Engineer: How does a nanobody grip a site that combines a greasy tryptophan loop, a strand with backbone hydrogen bonds to offer, and scattered charges? The target is a YraN family protein from Frisingicoccus sp.

Target sequence: MSDPPTQFSDPFYLRRFPTDRRKIGKAYEMQAEKYLADKGYRILERNYCGSHGEIDRIARAADGTIVFVEVKARRTLGWGSGGEAVDSAKRRHIRLTARAYIYEKGLSFNGSFRFDVILFEKGQLIHIENAF

Starting nanobody: QVQLVESVGGLVQPGDSLRLSCAASGPISNIYATAWFRQVPGKEREFVSHITRDGDTYYADSVEGRFTISRDSAKRTVYLQMNTLAPEDTAAYYCAALEIRRDGPYILRASVSWGQGTLVTVSS

Computed backbone of the complex, before any changes:
């Protein structure tokens, strides 16, 4: 038994029951990218691939911090009940991929780096800074 | 930014209880939820429990029924009561605060403040 979503006026709700999850995921990533650009971030990489995984966006914040961004669509707000923004295995892969990026670009590992999550949930874009 | 300080953890035996506290300082009025996470060496942090501003609680399956999260707003402190401890509960426990503010009609900005962590060891 399931209760379908009823977020009909939700501007970030693309489709209640998507038929192509890749297209839906790309749409959320583009919306997250527009949001980041509007907030003064400079996008450095899109879907950066390393041997351990992929990072949806890599950006530079206004203060110069390099930010590794994971974009997720979620049904509920919160940390628990499957509401963890990123599970532990995915977090590990993102951290390893971020280290690969830092090495590839010749950046100092003592530099300023941050891991953020952007959620799309119940008509809200939620930007979680320093998520993990 | 909110600052969080966890209580000293401890070494206990299986079946024992232990209570952790997380004291918050700074601008606590923006805290939407306070949570506990734990980390076993060599693994990523995992969610344990959270309590929202409204008092709603949630627990990871592995601790539900054994752990209780609570808040004393007057002391700006969140507690994690850990009962029936087992060796698999051995970890560094971290307090986290999720601050949320609205940044537009459909945009929320959140940030997470992390404590320094405290070690809980359950010996077998």
């Amino acid at each position: 038994m399931s209760d379908p979503p009823t977020q009909f006026s939700d501007p970030f709700y693309l489709r209640r029951f998507p038929t192509d999850r890749r297209k839906i995921g790309k749409a959320y990533e583009m919306q997250a990218e527009k949001y980041l650009a509007d907030k003064g971030y400079r996008i450095l990489e899109r879907n950066y691939c390393g041997s351990h995984g992929e990072i949806d966006r890599i950006a530079r914040a206004a203060d110069g911090t390099i930010v590794f961004v994971e974009v997720k669509a979620r049904r509920t707000l919160g940390w628990g009940s499957g509401g963890e923004a990123v599970d532990s295995a995915k977090r590990r892969h993102i951290r390893l991929t971020a280290r690969a990026y830092i090495y590839e670009k010749g950046l100092s590992f003592n530099g300023s780096f941050r891991f953020d999550v952007i959620l799309f949930e119940k008509g809200q874009l939620i930007h979680i800074e320093n998520a993990f | 930014q909110v600052q969080l300080v966890e209580s000293v953890g401890g070494l206990v035996q299986p079946g024992d209880s232990l209570r952790l506290s997380c004291a918050a300082s700074g601008p606590i009025s923006n805290i939407y939820a306070t949570a506990w996470f734990r980390q076993v060496p060599g693994k990523e942090r995992e969610f344990v429990s959270h309590i929202t501003r409204d008092g709603d609680t949630y627990y990871a399956d592995s601790v539900e029924g054994r752990f209780t999260i609570s808040r004393d707003s007057a002391k700006r402190t969140v507690y994690l009561q850990m009962n029936t401890l087992a060796p698999e509960d051995t970890a560094a426990y971290y307090c986290a605060a999720l601050e949320i503010r609205r940044d537009g009609p459909y945009i929320l900005r959140a940030s997470v403040s992390w404590g320094q962590g405290t070690l809980v060891t359950v010996s077998s």

Analyst: The structures and binding changes here are all computed, not measured. Numbering runs sequentially along each chain, without an antibody scheme. The binder's CDR3 loop pairs backbone to backbone with target Leu125, His127 and Glu129, while several binder side chains surround target Trp79.

Engineer: Binder Leu98 in CDR3 rests on target Trp79. Does L98M leave binding better or worse?

Analyst: Better, by prediction, so it stays. Met98 touches both Trp79 and Leu77 of the target, probably because its flexible chain reaches farther.

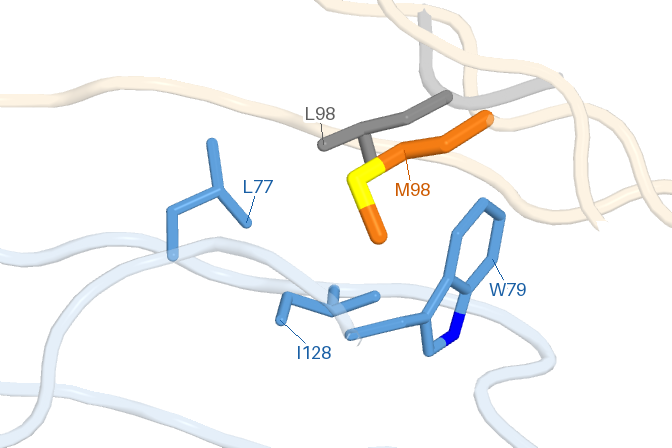
L98M beside target Leu77, Trp79 and Ile128, with the old side chain gray, the new orange and the target blue. The close-ups each come from a single predicted structure, whose polar contacts are dashed; only those that persist from model to model count as bonds in the text.

Engineer: Binder Arg109 in CDR3 salt-bridges target Glu129, hydrogen-bonds to Tyr35, touches His127 and lies near the positive Lys39. Does the R109F candidate bind more tightly than the best design so far?

Analyst: No, less tightly in the model, so it is dropped. Phe109 lies against target His127 and Glu129, but that packing apparently cannot replace the polar bonds.

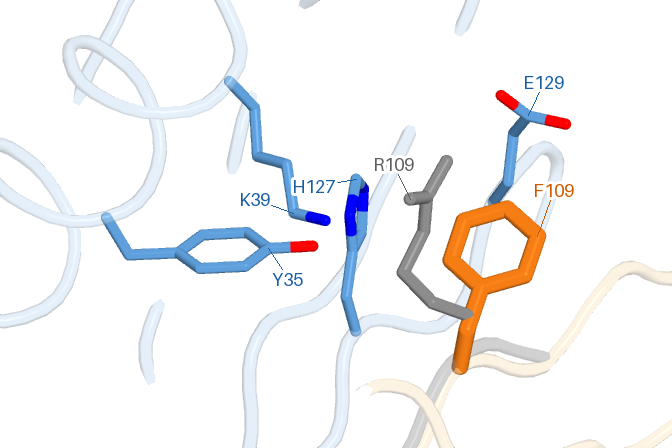
R109F with target Tyr35, Lys39, His127 and Glu129.

Engineer: Binder Leu108 pairs with the target strand and touches its Ile126. Does L108H strengthen, weaken or preserve binding?

Analyst: Weakens it, by this estimate, so Leu108 remains. Histidine keeps those contacts and hydrogen-bonds to target Gln124, but binder Met98 loses target Leu77. A nonpolar neighbor may suit Ile126 better.

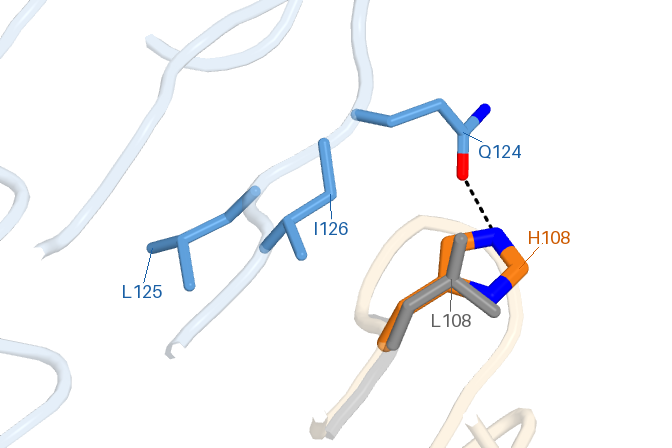
L108H with target Gln124, Leu125 and Ile126.

Engineer: Binder Thr52 in CDR2 has no lasting contact, and Tyr106 in CDR3 pairs backbones with target Leu125. Would T52R with Y106R be an upgrade?

Analyst: Yes, a predicted upgrade, and both carry forward. Arg106 adds a hydrogen bond to the backbone of target Gly123, while Arg52 finds no consistent partner. Neither substitution can take the credit alone.

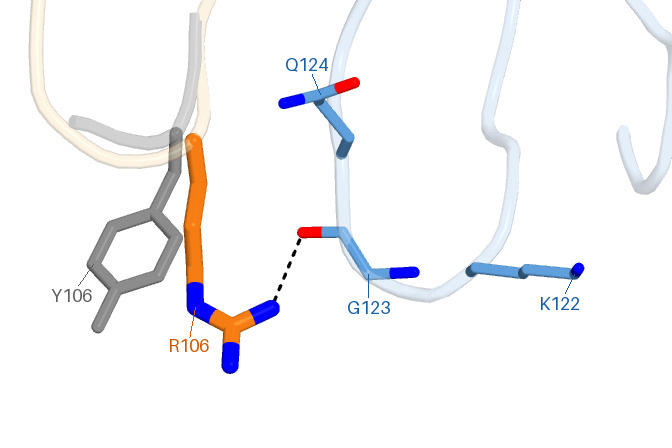
Y106R with target Lys122, Gly123 and Gln124.

Engineer: R106N replaces the binder arginine that bonds to target Gly123 and Leu125. Is there any cause for concern?

Analyst: Yes, binding is predicted to worsen, so Arg106 stays. Asn106 keeps only the Leu125 pairing, and contacts gained elsewhere do not compensate. A short polar side chain may fit poorly here.

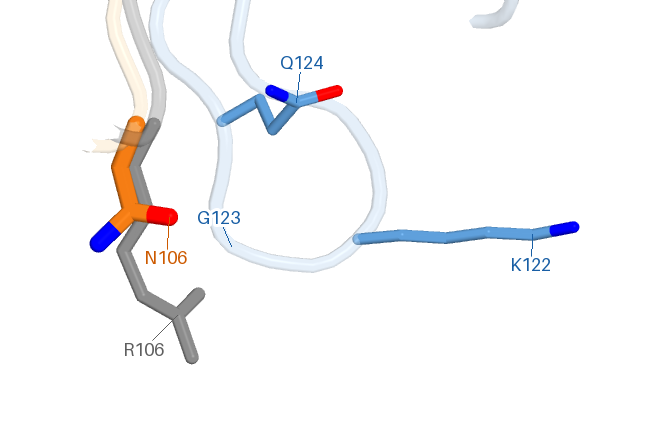
R106N with target Lys122, Gly123 and Gln124.

Engineer: Binder Arg52 has no regular partner, while Ala110 pairs with the target strand and touches its Ile128. Claim: R52Y with A110W makes a better binder. Agree or disagree?

Analyst: Disagree; predicted binding is far worse, and both are discarded. No reliable bound arrangement emerges, so the new contacts are unknown. Tryptophan may crowd the paired strands, though its effect is not isolated.

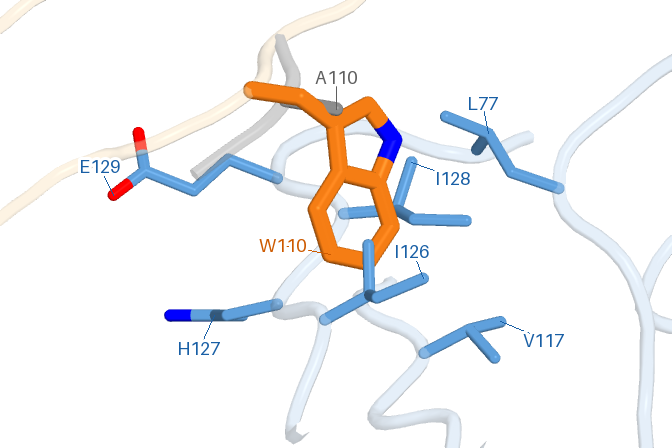
A110W, laid onto the earlier design's pose, with target Leu77, Val117 and Ile126 through Glu129.

Engineer: Binder Arg109 still bridges to target Glu129 near Lys39. Does R109H leave binding better or worse?

Analyst: Better, as computed, and it joins the best design so far. His109 touches target His127 and Glu129 and hydrogen-bonds to the latter. It plausibly keeps a polar link while easing repulsion from Lys39.

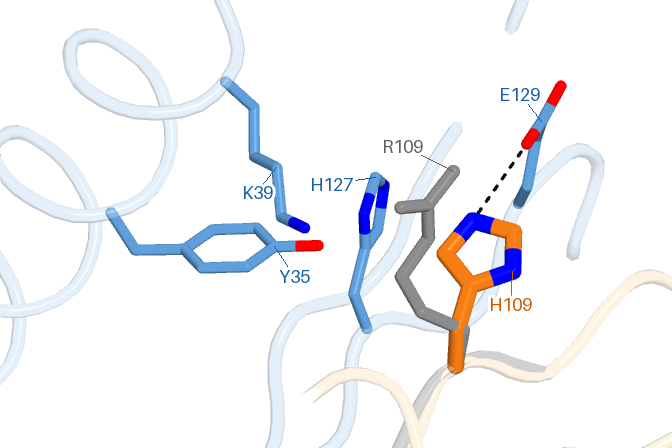
R109H with target Tyr35, Lys39, His127 and Glu129.

Engineer: Binder Val112 in CDR3 touches target Trp79, and its backbone bonds to Glu129 and Asn130. Does V112Q bind more tightly?

Analyst: No, far less tightly by prediction, so valine stays. Gln112 still meets Trp79, but both backbone bonds vanish, as does binder Trp114's bond to target Asn130. The longer, polar side chain seems to unseat this end of the pairing.

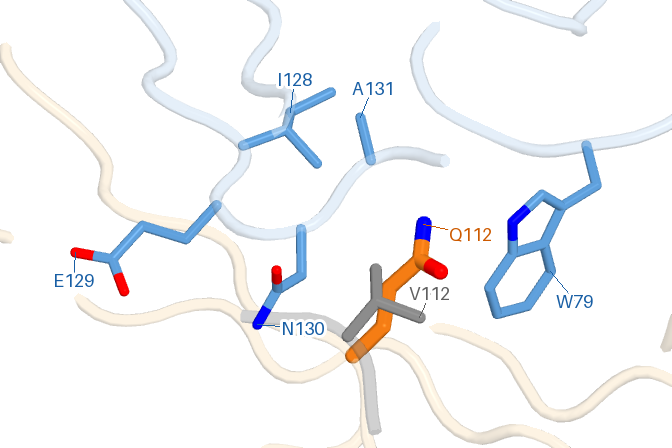
V112Q with target Trp79 and Ile128 through Ala131.

Engineer: Binder Ser111 in CDR3 only grazes target Glu129. What is your estimate for S111R?

Analyst: It strengthens binding, by this estimate, and is kept. Arg111 lies along Glu129 and forms a salt bridge, the likely source of the gain. Binder His109 stops packing against that glutamate but retains its hydrogen bond.

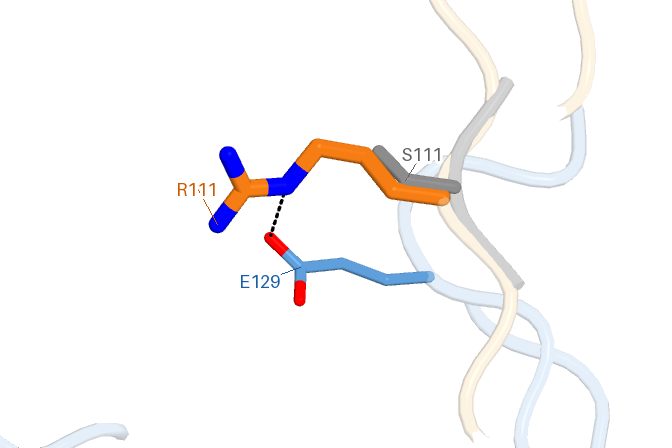
S111R with target Glu129.

Engineer: Suppose V112W replaces the binder valine that touches target Trp79 and bonds to Glu129 and Asn130. An upgrade?

Analyst: No, a large predicted downgrade, and it is dropped. Trp112 keeps the backbone bonds and reaches target Ala131, but it loses Trp79, as do binder Ala33, Ala35 and Phe37. Its bulk probably disrupts the pocket around Trp79.

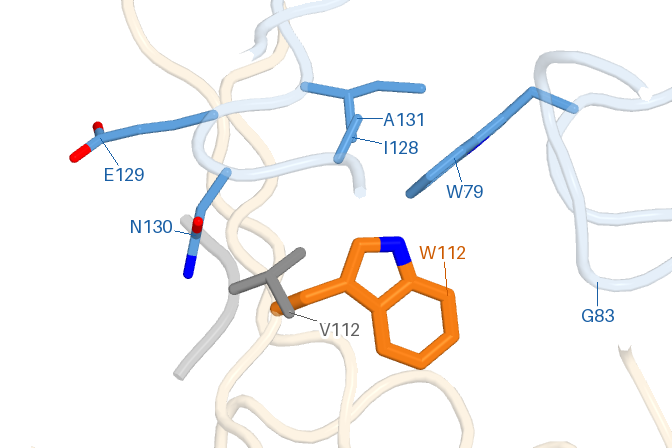
V112W with target Trp79, Gly83 and Ile128 through Ala131.

Engineer: Binder Arg106 now rests against target Gly123 and pairs with Leu125. Should R106L concern me?

Analyst: No, it seems to leave predicted binding alone, and Arg106 is retained. Leu106 keeps just the backbone pairing, so positive charge looks dispensable. Asparagine keeps that pairing too, and these contacts do not explain why it fares worse.

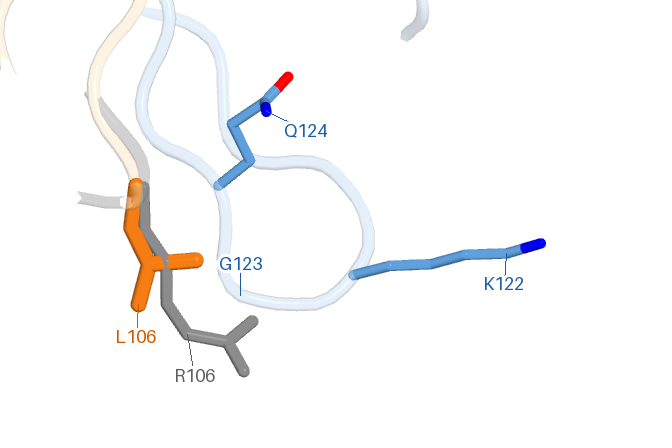
R106L with target Lys122, Gly123 and Gln124.

Engineer: Binder Ile107 in CDR3 leans on target Tyr35. Claim: I107L binds better. Agree or disagree?

Analyst: Disagree; it is about equal in the model, so Ile107 stays. Leucine touches target Tyr35 and also Leu125, suggesting that either nonpolar shape serves.

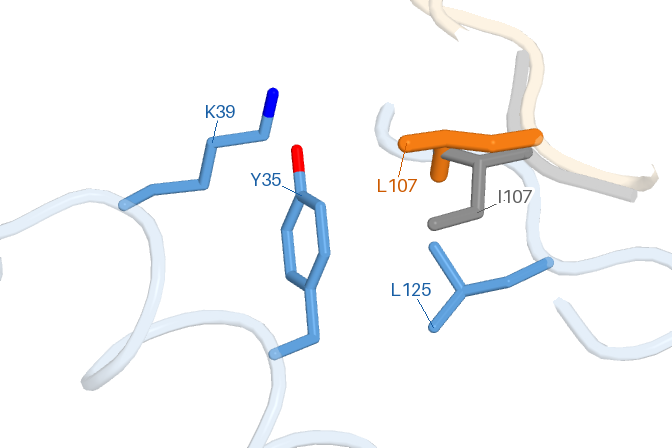
I107L with target Tyr35, Lys39 and Leu125.

Engineer: Binder Tyr58 in CDR2 covers target Gly80 and Ser81. Is binding better or worse with Y58W?

Analyst: Neither; predicted binding is about equal, and tyrosine remains. Trp58 covers the same two residues, so the larger ring appears to add nothing.

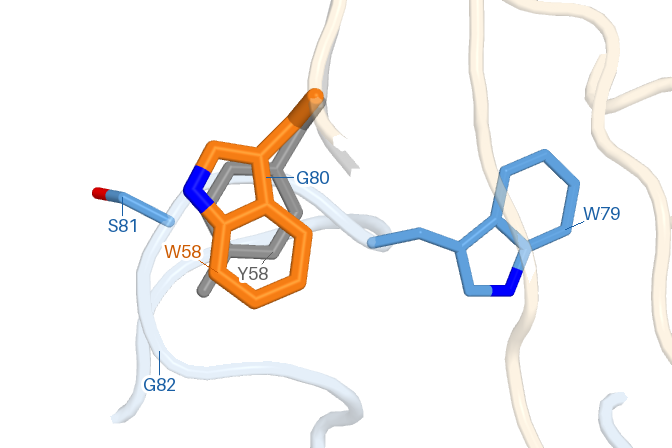
Y58W with target Trp79, Gly80, Ser81 and Gly82.

Engineer: Binder Met98 sits against target Leu77 and Trp79. Does the M98F candidate bind more tightly than the best design so far?

Analyst: No, far less tightly in the model, so methionine stays. Phe98 loses both contacts and only brushes target Gly80, while binder Ala33, Ala35 and Phe37 also let go of Trp79. The rigid ring probably cannot fit where a flexible chain does, and displaces the tryptophan from its pocket.

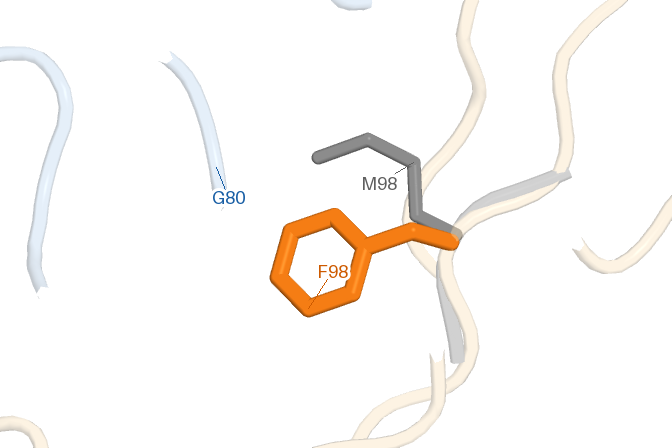
M98F, with the old binder laid onto the new pose, beside target Gly80.

Engineer: Binder Tyr32 in CDR1 has no persistent contact at this point. Does Y32W strengthen, weaken or preserve binding?

Analyst: Preserves it, by this estimate, and it is not adopted. Trp32 reaches target Gly78, perhaps too small a contact to matter.

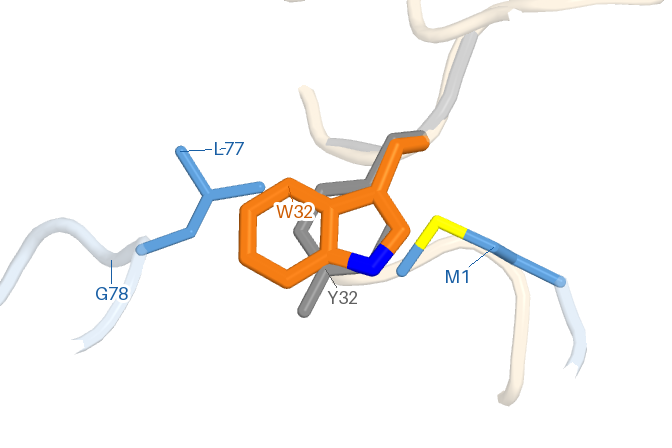
Y32W, with the old binder laid onto the new pose, beside target Met1, Leu77 and Gly78.

Engineer: Binder His109 touches target His127 and hydrogen-bonds to Glu129. Would swapping in H109D be an upgrade?

Analyst: No, a predicted downgrade, so histidine remains. Asp109 loses both contacts and puts a negative charge next to target Glu129, where the two acids likely repel each other.

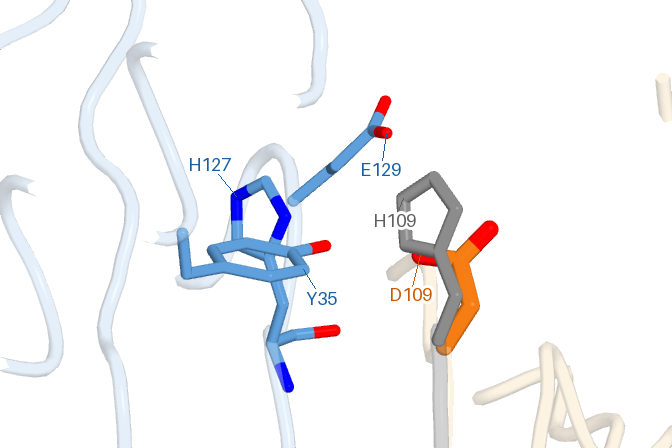
H109D with target Tyr35, His127 and Glu129.

Engineer: H109K with A110I replaces that same histidine and the binder alanine that pairs with the target strand and touches its Ile128. Should I worry about binding?

Analyst: Yes, it is predicted to worsen, and neither substitution is kept. Lys109 salt-bridges target Glu129, and Ile110 holds the pairing while touching target Ile126 and Ile128. However, binder Met98 and Ile100 both lose target Leu77, and binder Glu44 stops packing against target Arg95. Added bulk or charge may shift the interface, but the two effects cannot be separated.

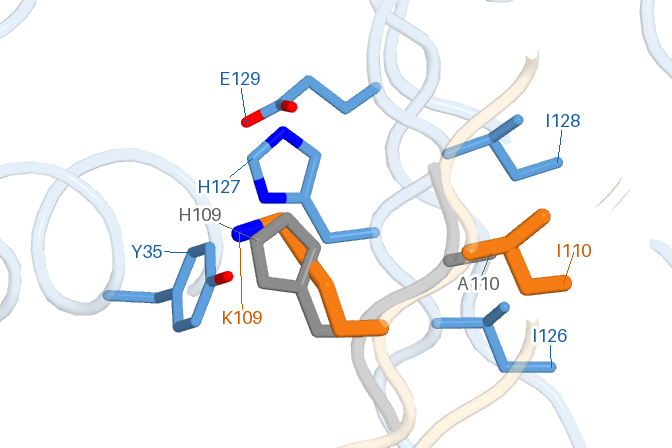
A110I and H109K with target Tyr35 and Ile126 through Glu129.

Engineer: Which design is best overall?

Analyst: The one carrying T52R, L98M, Y106R, R109H and S111R. It is predicted to bind far better than the starting nanobody, with a confidently modelled interface.

Final nanobody: QVQLVESVGGLVQPGDSLRLSCAASGPISNIYATAWFRQVPGKEREFVSHIRRDGDTYYADSVEGRFTISRDSAKRTVYLQMNTLAPEDTAAYYCAAMEIRRDGPRILHARVSWGQGTLVTVSS

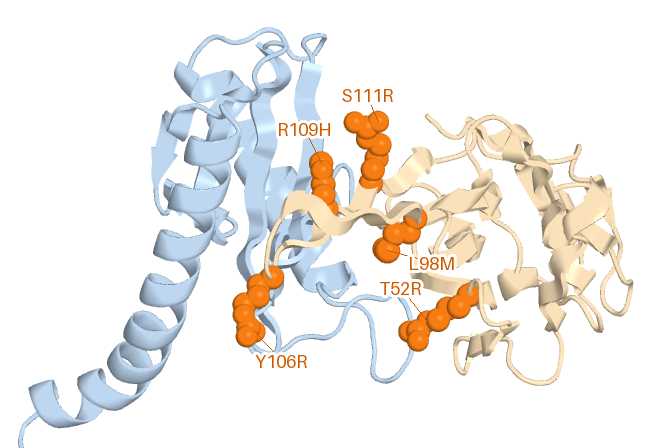
The whole final complex, with the target pale blue, the binder pale orange and the side chains that differ from the start as orange spheres.

Engineer: What does this target want from a binder?

Analyst: The predictions favor two anchors. One is a nonpolar pocket for target Trp79, lined by binder Ala33, Ala35, Phe37, Phe47, Ala96, Met98 and Val112, with a flexible chain at 98 and a compact one at 112. The other is backbone pairing from binder positions 106, 108, 110 and 112 to target Leu125, His127 and Glu129. Along that stretch, the models accept arginine or leucine at 106 and isoleucine or leucine at 107, while nonpolar Leu108 and small Ala110 meet target Ile126 and Ile128.

Around these anchors, they favor matched polar partners: binder His109 and Arg111 for target Glu129, alongside the salt bridges from binder Glu44 to target Arg95 and binder Asp103 to target Lys39. They argue most strongly against large rings at binder positions 98 and 112, glutamine at 112, and Tyr52 combined with Trp110. They also disfavor asparagine at 106, histidine at 108, phenylalanine or aspartate at 109, and Lys109 combined with Ile110.